The target was an EthD domain-containing protein from Lactobacillaceae, or possibly one domain of it: MQVLLVPSIRLAKRVVGPTEDPAANQALFQRYAGRLQAQLGIGFQVHIDQSEGYDLLNATDYDTESCWVLSEAAFQTLTTDILAHHRIISLPDQAVVLKDTQLVLSQLKPTATP

The starting design was an 80-residue minibinder: SNPFGYTKKEARRILKKFVKELKKEVKSLNAKVFKRIMKKFGLTVEEVQSLVAAALEGDPNEEAEEAKALLKIYSEELNQ

In silico complex, binder last:
Amino acid sequence: MQVLLVPSIRLAKRVVGPTEDPAANQALFQRYAGRLQAQLGIGFQVHIDQSEGYDLLNATDYDTESCWVLSEAAFQTLTTDILAHHRIISLPDQAVVLKDTQLVLSQLKPTATP
Amino acid sequence: SNPFGYTKKEARRILKKFVKELKKEVKSLNAKVFKRIMKKFGLTVEEVQSLVAAALEGDPNEEAEEAKALLKIYSEELNQ
């Protein structure tokens, strides 16, 4: 199963994420990804989206083997069409900052979480 | 900048405790809760900014980066 973290979504001249700074968002999600990958273990592949959300917004097929993880700020920019076609987990912005992985773990490993 | 004169080690020690308290309330954390925890530590916004600057001098620090990001997320309410 692929878990795709989206640090920022580009909307015209700005990015939307936990902060207004795309480099800071990247760094926050890199740390989050490391902790999440360690806790998920084998069977999950944690990747960081490098497209500033383009791949999510322009995907033309359903990939049931993928789950997208966004901050709440980025989640709020998505249309109902995108939400209907993808498995998406929305994190409170502070959960990204403070590396609280329990929301993702509870949805992806509900019976195996310690 | 560090107008309060915190050393790097001192700032990292204080921020570690401060962020630990924030993590206890991560699920309900907002600007109001952040302010309450700042008051618990006797810190103003300027003092937290100074701690962050001191803790980041020369090399990265996890708690300082976390505090810096939260200051930014809540910046509008913290400046009211």

The site centred on a short, mostly helical stretch of the target, where nonpolar Val97 and Leu98 lay among Asp93, Gln94, Lys99 and Asp100. The binder's fourth helix rested against it through Glu66, Ala69, Leu70 and Ile73. From the same helix, Glu62 and Glu66 formed salt bridges with target Lys99, and Glu65 formed one with target Arg31. Lys23 in the binder's first helix, with Val26 and Leu29 in the following loop, completed the interface. Every structure and binding effect described here was computed, and none was measured.

The first candidate combined L29R and E66H. In the starting design, binder Leu29 lay against target Gln94, while Glu66 touched target Val97 and Leu98 and paired with Lys99. Together the replacements were predicted to be strongly deleterious, and the binder could no longer be placed reliably. Losing a nonpolar contact, a salt bridge or both could have been responsible. The starting design remained the running best.

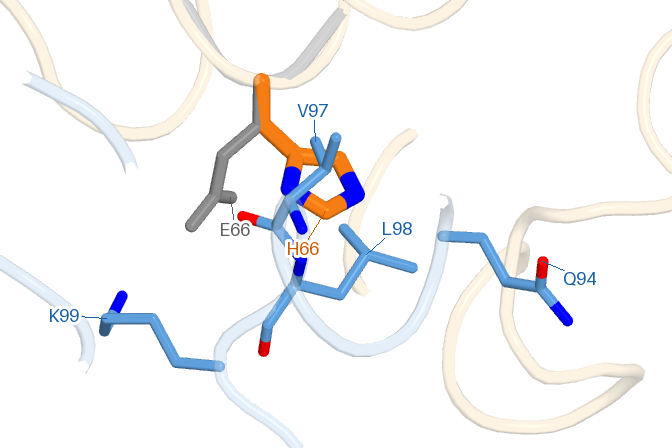
E66H is laid onto the earlier design's pose, with the old side chain in gray, the new one in orange, and target Gln94, Val97, Leu98 and Lys99 in blue. Each close-up shows one of several predicted models, with close polar atoms joined by dashes; the text goes by what most predictions agree on, which may be fewer bonds.

Next came K9E in the binder's first helix and V33E in its second, at positions with no lasting contact with the target. This pair was predicted to be deleterious and gave no dependable binding arrangement. The interface contacts did not explain the result, though an effect on the binder's own fold or charge was possible.

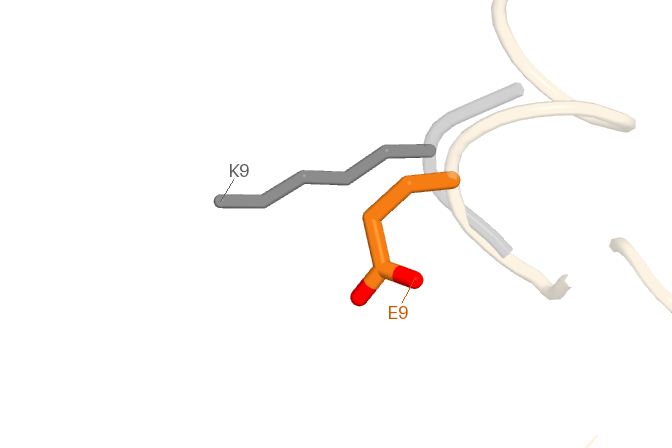
K9E is shown with no target residue near enough to draw.

E66V changed only the fourth-helix glutamate that lay against target Val97 and Leu98 and bridged to Lys99. It was predicted to be deleterious, leaving the binder's position uncertain. Valine might have suited the nonpolar neighbours, but it cannot pair with lysine, and its branched shape is a poorer fit for a helix.

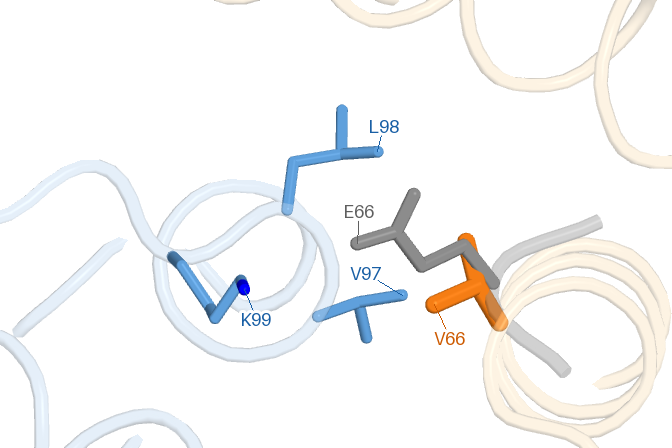
E66V appears beside target Val97, Leu98 and Lys99.

E66D put aspartate in the same spot, facing the same target residues. This replacement was also predicted to be deleterious, with no well-defined complex. Since aspartate keeps the charge but is one carbon shorter, the position probably depended on glutamate's reach as well as its charge.

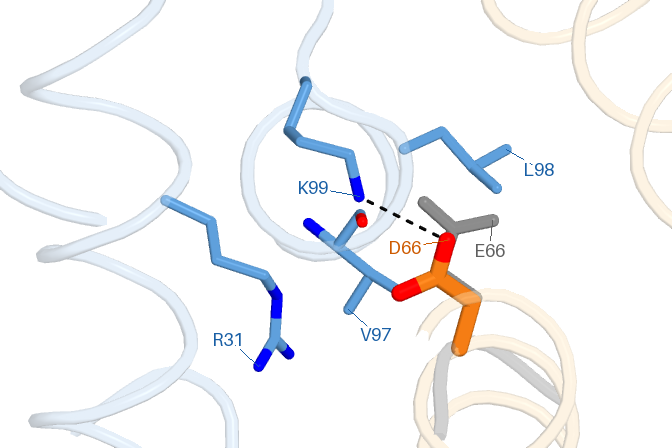
E66D is shown with target Arg31, Val97, Leu98 and Lys99.

In the binder's loop, V26Y replaced a valine that sat against target Gln94, Leu98 and Asp100 and made a backbone hydrogen bond to Gln94. The predicted effect was strongly deleterious. No trustworthy placement emerged, perhaps because the tyrosine ring was too large for the space that valine had occupied.

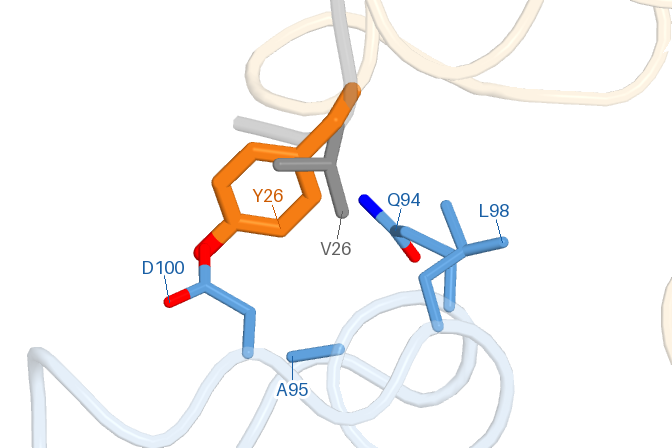
V26Y is drawn among target Gln94, Ala95, Leu98 and Asp100.

V19M altered a first-helix valine that only grazed target Leu98. Methionine was predicted to be deleterious, and the complex was too uncertain to read contacts from. The longer, more flexible side chain may have disturbed the packing at the edge of the interface.

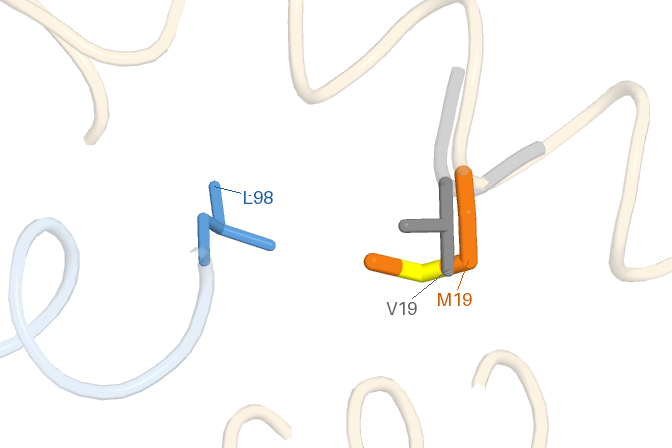
V19M is shown next to target Leu98.

K27E reversed the charge of a binder loop residue in faint contact with target Gln94 and Asp100. The reversal was predicted to be deleterious. The binder had no clear placement, but repulsion between the new glutamate and Asp100 was a plausible cause.

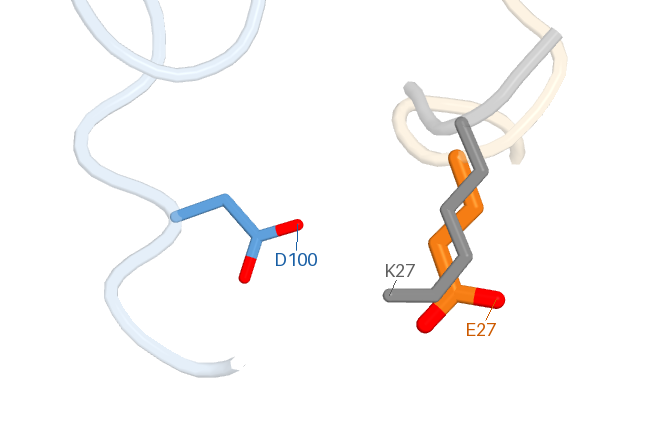
K27E appears with target Asp100.

K72E made the same reversal in the fourth helix, where the lysine had no consistent partner on the target. It was predicted to be strongly beneficial, and this candidate became the running best. Glu72 lay against target Thr19 and formed a hydrogen bond to the backbone of Glu20, extending the interface to another target loop. A carboxylate can accept a hydrogen bond from a backbone amide, which lysine cannot do, and that gain apparently outweighed the nearby negative charge of Glu20.

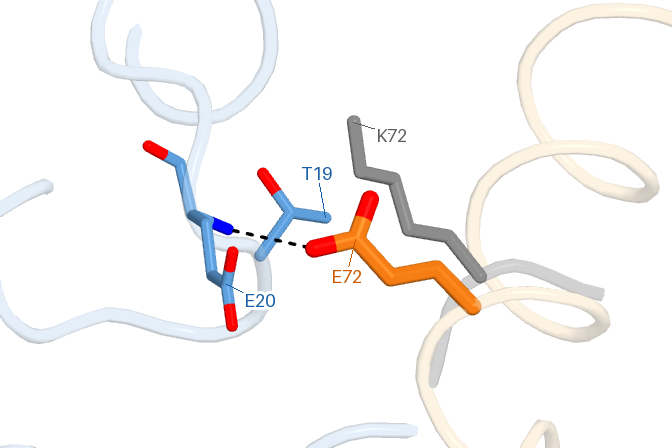
K72E is shown beside target Thr19 and Glu20.

With Glu72 carried forward, K23R replaced a first-helix lysine that touched target Leu98 and sat near the like-charged Lys99. Arginine was predicted to be beneficial and joined the running best. It made a hydrogen bond to the backbone of Leu98, although it lay close to the positive charges of target Arg35 and Lys99. Its broad tip, rich in hydrogen bond donors, probably reached the backbone more readily than lysine's did.

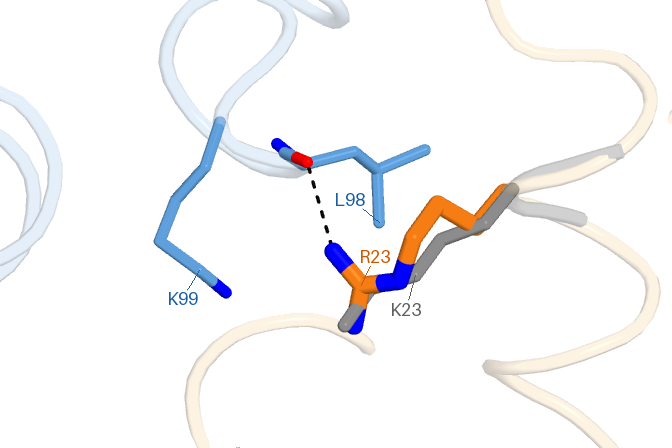
K23R is drawn with target Leu98 and Lys99.

The next candidate paired V26L in the loop with L70K in the fourth helix. Both original residues touched target Gln94 and Leu98, with Val26 also meeting Asp100 and Leu70 meeting Val97. The combination was predicted to be strongly deleterious and yielded no reliable complex. A charge pressed against nonpolar target residues could have been costly, as could extra bulk in the loop, but the two effects could not be separated.

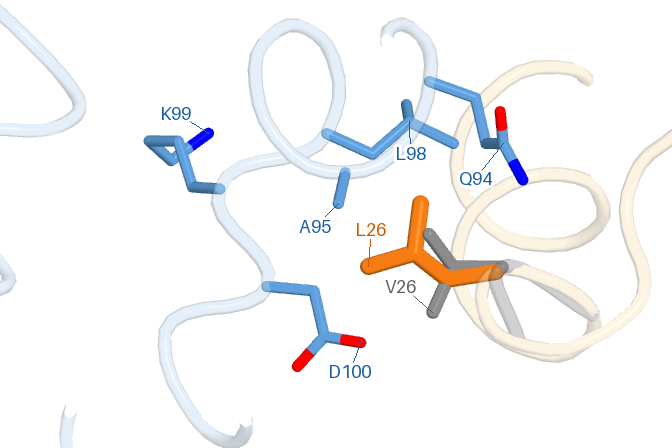
V26L is overlaid on the earlier design's pose, near target Gln94, Ala95, Leu98, Lys99 and Asp100.

V19I added one carbon to the first-helix valine at the fringe of target Leu98. It was predicted to be neutral, so the running best kept valine. Ile19 made fuller contact with Leu98, but binder Glu66 lost its contact with that residue, and binder Val26 lost its backbone hydrogen bond to target Gln94. The gain and the losses may have roughly cancelled.

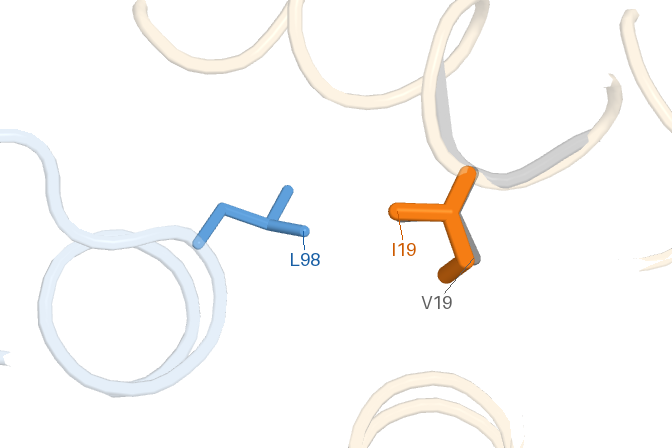
V19I appears next to target Leu98.

R23F put an aromatic ring in place of the binder arginine that bonded to the backbone of target Leu98. This was predicted to be strongly deleterious. Phe23 rested against Leu98 and removed the like-charge pairing, but its side chain could not donate a hydrogen bond. That suggested the bond was worth more here than nonpolar contact alone.

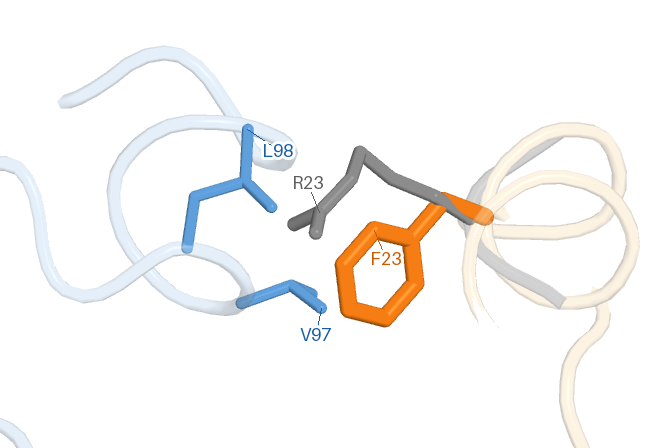
R23F is shown with target Val97 and Leu98, with the old binder laid onto the new pose.

T7S and K27R were tried together, both in binder loops. Thr7 had no regular contact with the target, while Lys27 formed a salt bridge with target Asp100 in the running best. The pair was predicted to be beneficial, and both replacements were carried forward. Arg27 kept the salt bridge and also lay against target Asp100 and Gln102, whereas Ser7 gained no steady partner. The arginine's wider contact offered a possible reason, but neither replacement was tested alone.

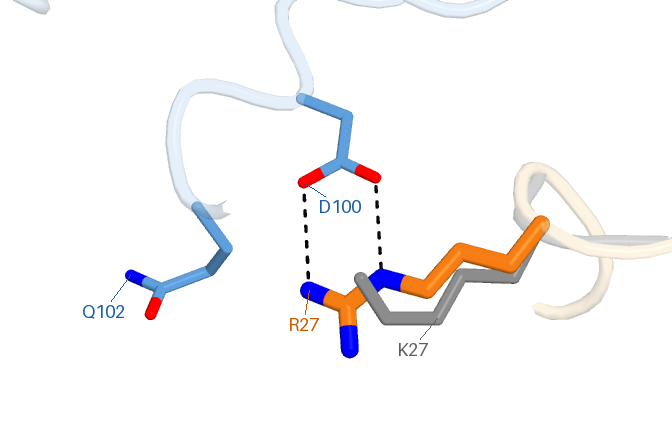
K27R is drawn beside target Asp100 and Gln102.

L29N changed the loop leucine that leaned on target Gln94 and, by this stage, also made a backbone hydrogen bond to it. The replacement was predicted to be strongly deleterious. Asn29 kept that bond and touched target Leu98, but other contacts fell away: binder Arg23 lost its hydrogen bond to Leu98, Val26 its packing against Gln94, and Glu66 its packing against Leu98. Leucine may have helped hold the loop in a shape that supported the wider interface.

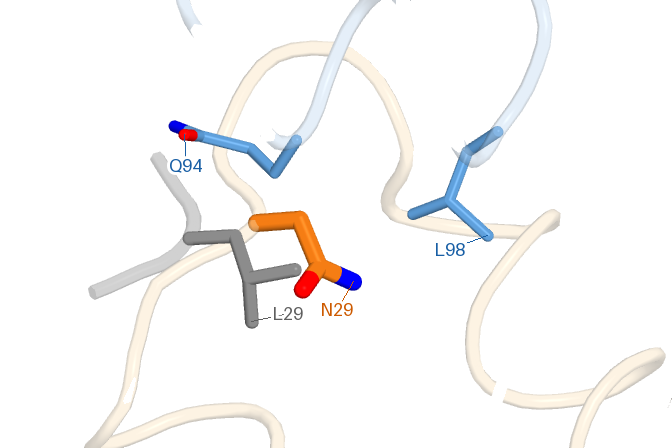
L29N appears with target Gln94 and Leu98.

Another candidate combined R27P and E72H. Binder Arg27 had engaged target Asp100 and Gln102, and Glu72 had met target Thr19 and the Glu20 backbone. The predicted outcome was strongly deleterious. Pro27 only brushed Gln94 and Asp100, while His72 touched Thr19 and Glu20 without the hydrogen bond. Binder Arg23 also lost its bond to target Leu98, and Val26 its packing against Gln94. The loss of polar links in several places probably mattered, though each replacement's share was unclear.

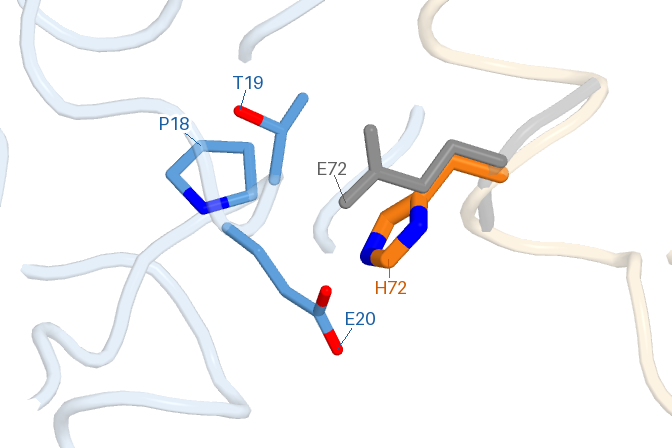
E72H is shown near target Pro18, Thr19 and Glu20.

L29Q and E66Y replaced the loop leucine beside target Gln94 and the helix glutamate beside target Val97, Leu98 and Lys99. They were jointly predicted to be strongly deleterious, and no convincing placement was found. The candidate gave up both a nonpolar side chain and a salt bridge, and the earlier single replacements suggested that either loss could have contributed.

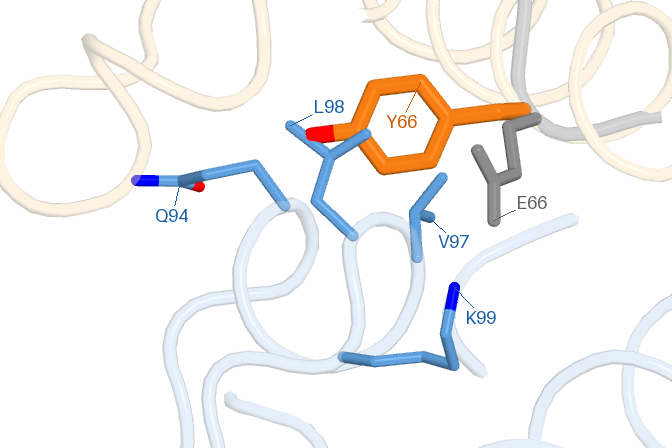
E66Y is laid onto the earlier design's pose beside target Gln94, Val97, Leu98 and Lys99.

R27L exchanged the loop arginine, which paired with target Asp100 and touched Gln102, for a nonpolar residue. Leucine was predicted to be deleterious. It made only glancing contact with target Gln94 and Asp100, consistent with this position needing a long, positive side chain to engage the aspartate.

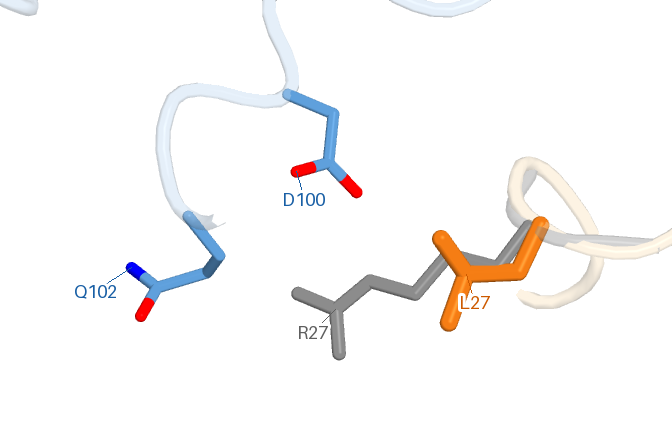
R27L is drawn with target Asp100 and Gln102.

R23W returned to the first-helix arginine, which now both lay against target Leu98 and bonded to its backbone. Tryptophan was predicted to be strongly deleterious. It found no stable contact with the target, binder Arg27 stopped packing against Asp100, and binder Glu72 lost its links to Thr19 and the Glu20 backbone. The bulky ring may have shifted the binder enough to disturb distant contacts.

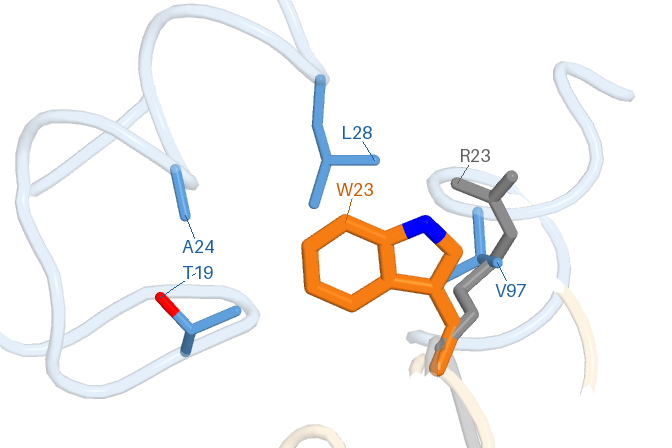
R23W appears with target Thr19, Ala24, Leu28 and Val97, with the old binder laid onto the new pose.

R27H and E72I changed the binder's partner for target Asp100 and Gln102 along with its partner for Thr19 and Glu20. This candidate was predicted to be strongly deleterious. His27 made a hydrogen bond to Asp100 in place of the salt bridge, Ile72 had no sustained contact, and binder Arg23 lost its bond to the Leu98 backbone. A mostly uncharged histidine and a nonpolar isoleucine probably could not replace the original interactions, although their separate effects were unknown.

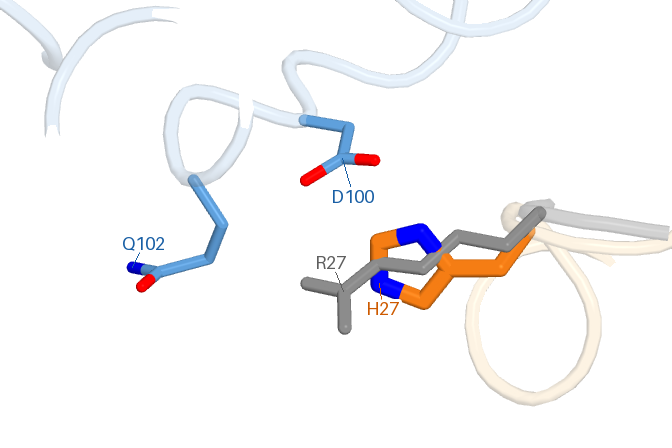
R27H is shown beside target Asp100 and Gln102.

The best design overall carried T7S, K23R, K27R and K72E, a set predicted to be strongly beneficial relative to the start, and its interface was modelled with confidence: SNPFGYSKKEARRILKKFVKELRKEVRSLNAKVFKRIMKKFGLTVEEVQSLVAAALEGDPNEEAEEAKALLEIYSEELNQ

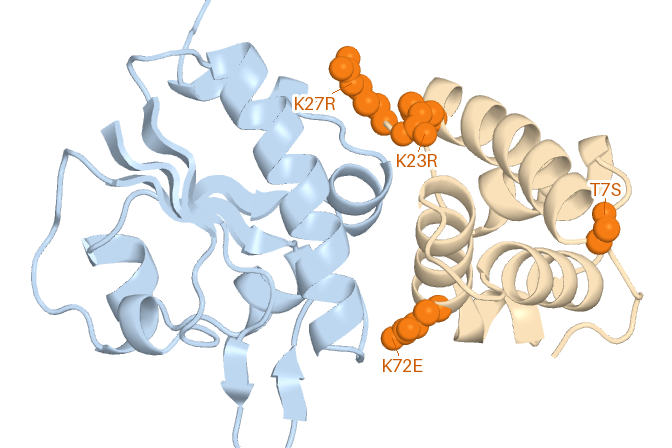
The whole final complex is shown with the target in pale blue, the binder in pale orange and the side chains that differ from the start as orange spheres.

For this target, the predictions favored a nonpolar centre surrounded by well-placed charged side chains. In the centre, binder Val26, Leu29, Ala69, Leu70 and Ile73 covered target Asp93, Gln94, Val97 and Leu98. Binder glutamates at 62, 65 and 66 paired with target Arg31 and Lys99, and position 66 appeared to need both length and negative charge. Around them, the predictions favored glutamate at 72 for the target's Thr19 and Glu20 loop and arginine at 23 for the Leu98 backbone. They also favored a positive residue at 27 facing Asp100, an arginine in the best design, though it arrived together with Ser7.

The choices they disfavored were aromatic rings at binder positions 23 and 26, polar residues at 29, valine or aspartate at 66, and acidic or nonpolar residues at 27. Position 19 tolerated isoleucine but not methionine. Lysine at 70 and histidine or isoleucine at 72 appeared only in unfavorable pairs, so the case against each was less direct.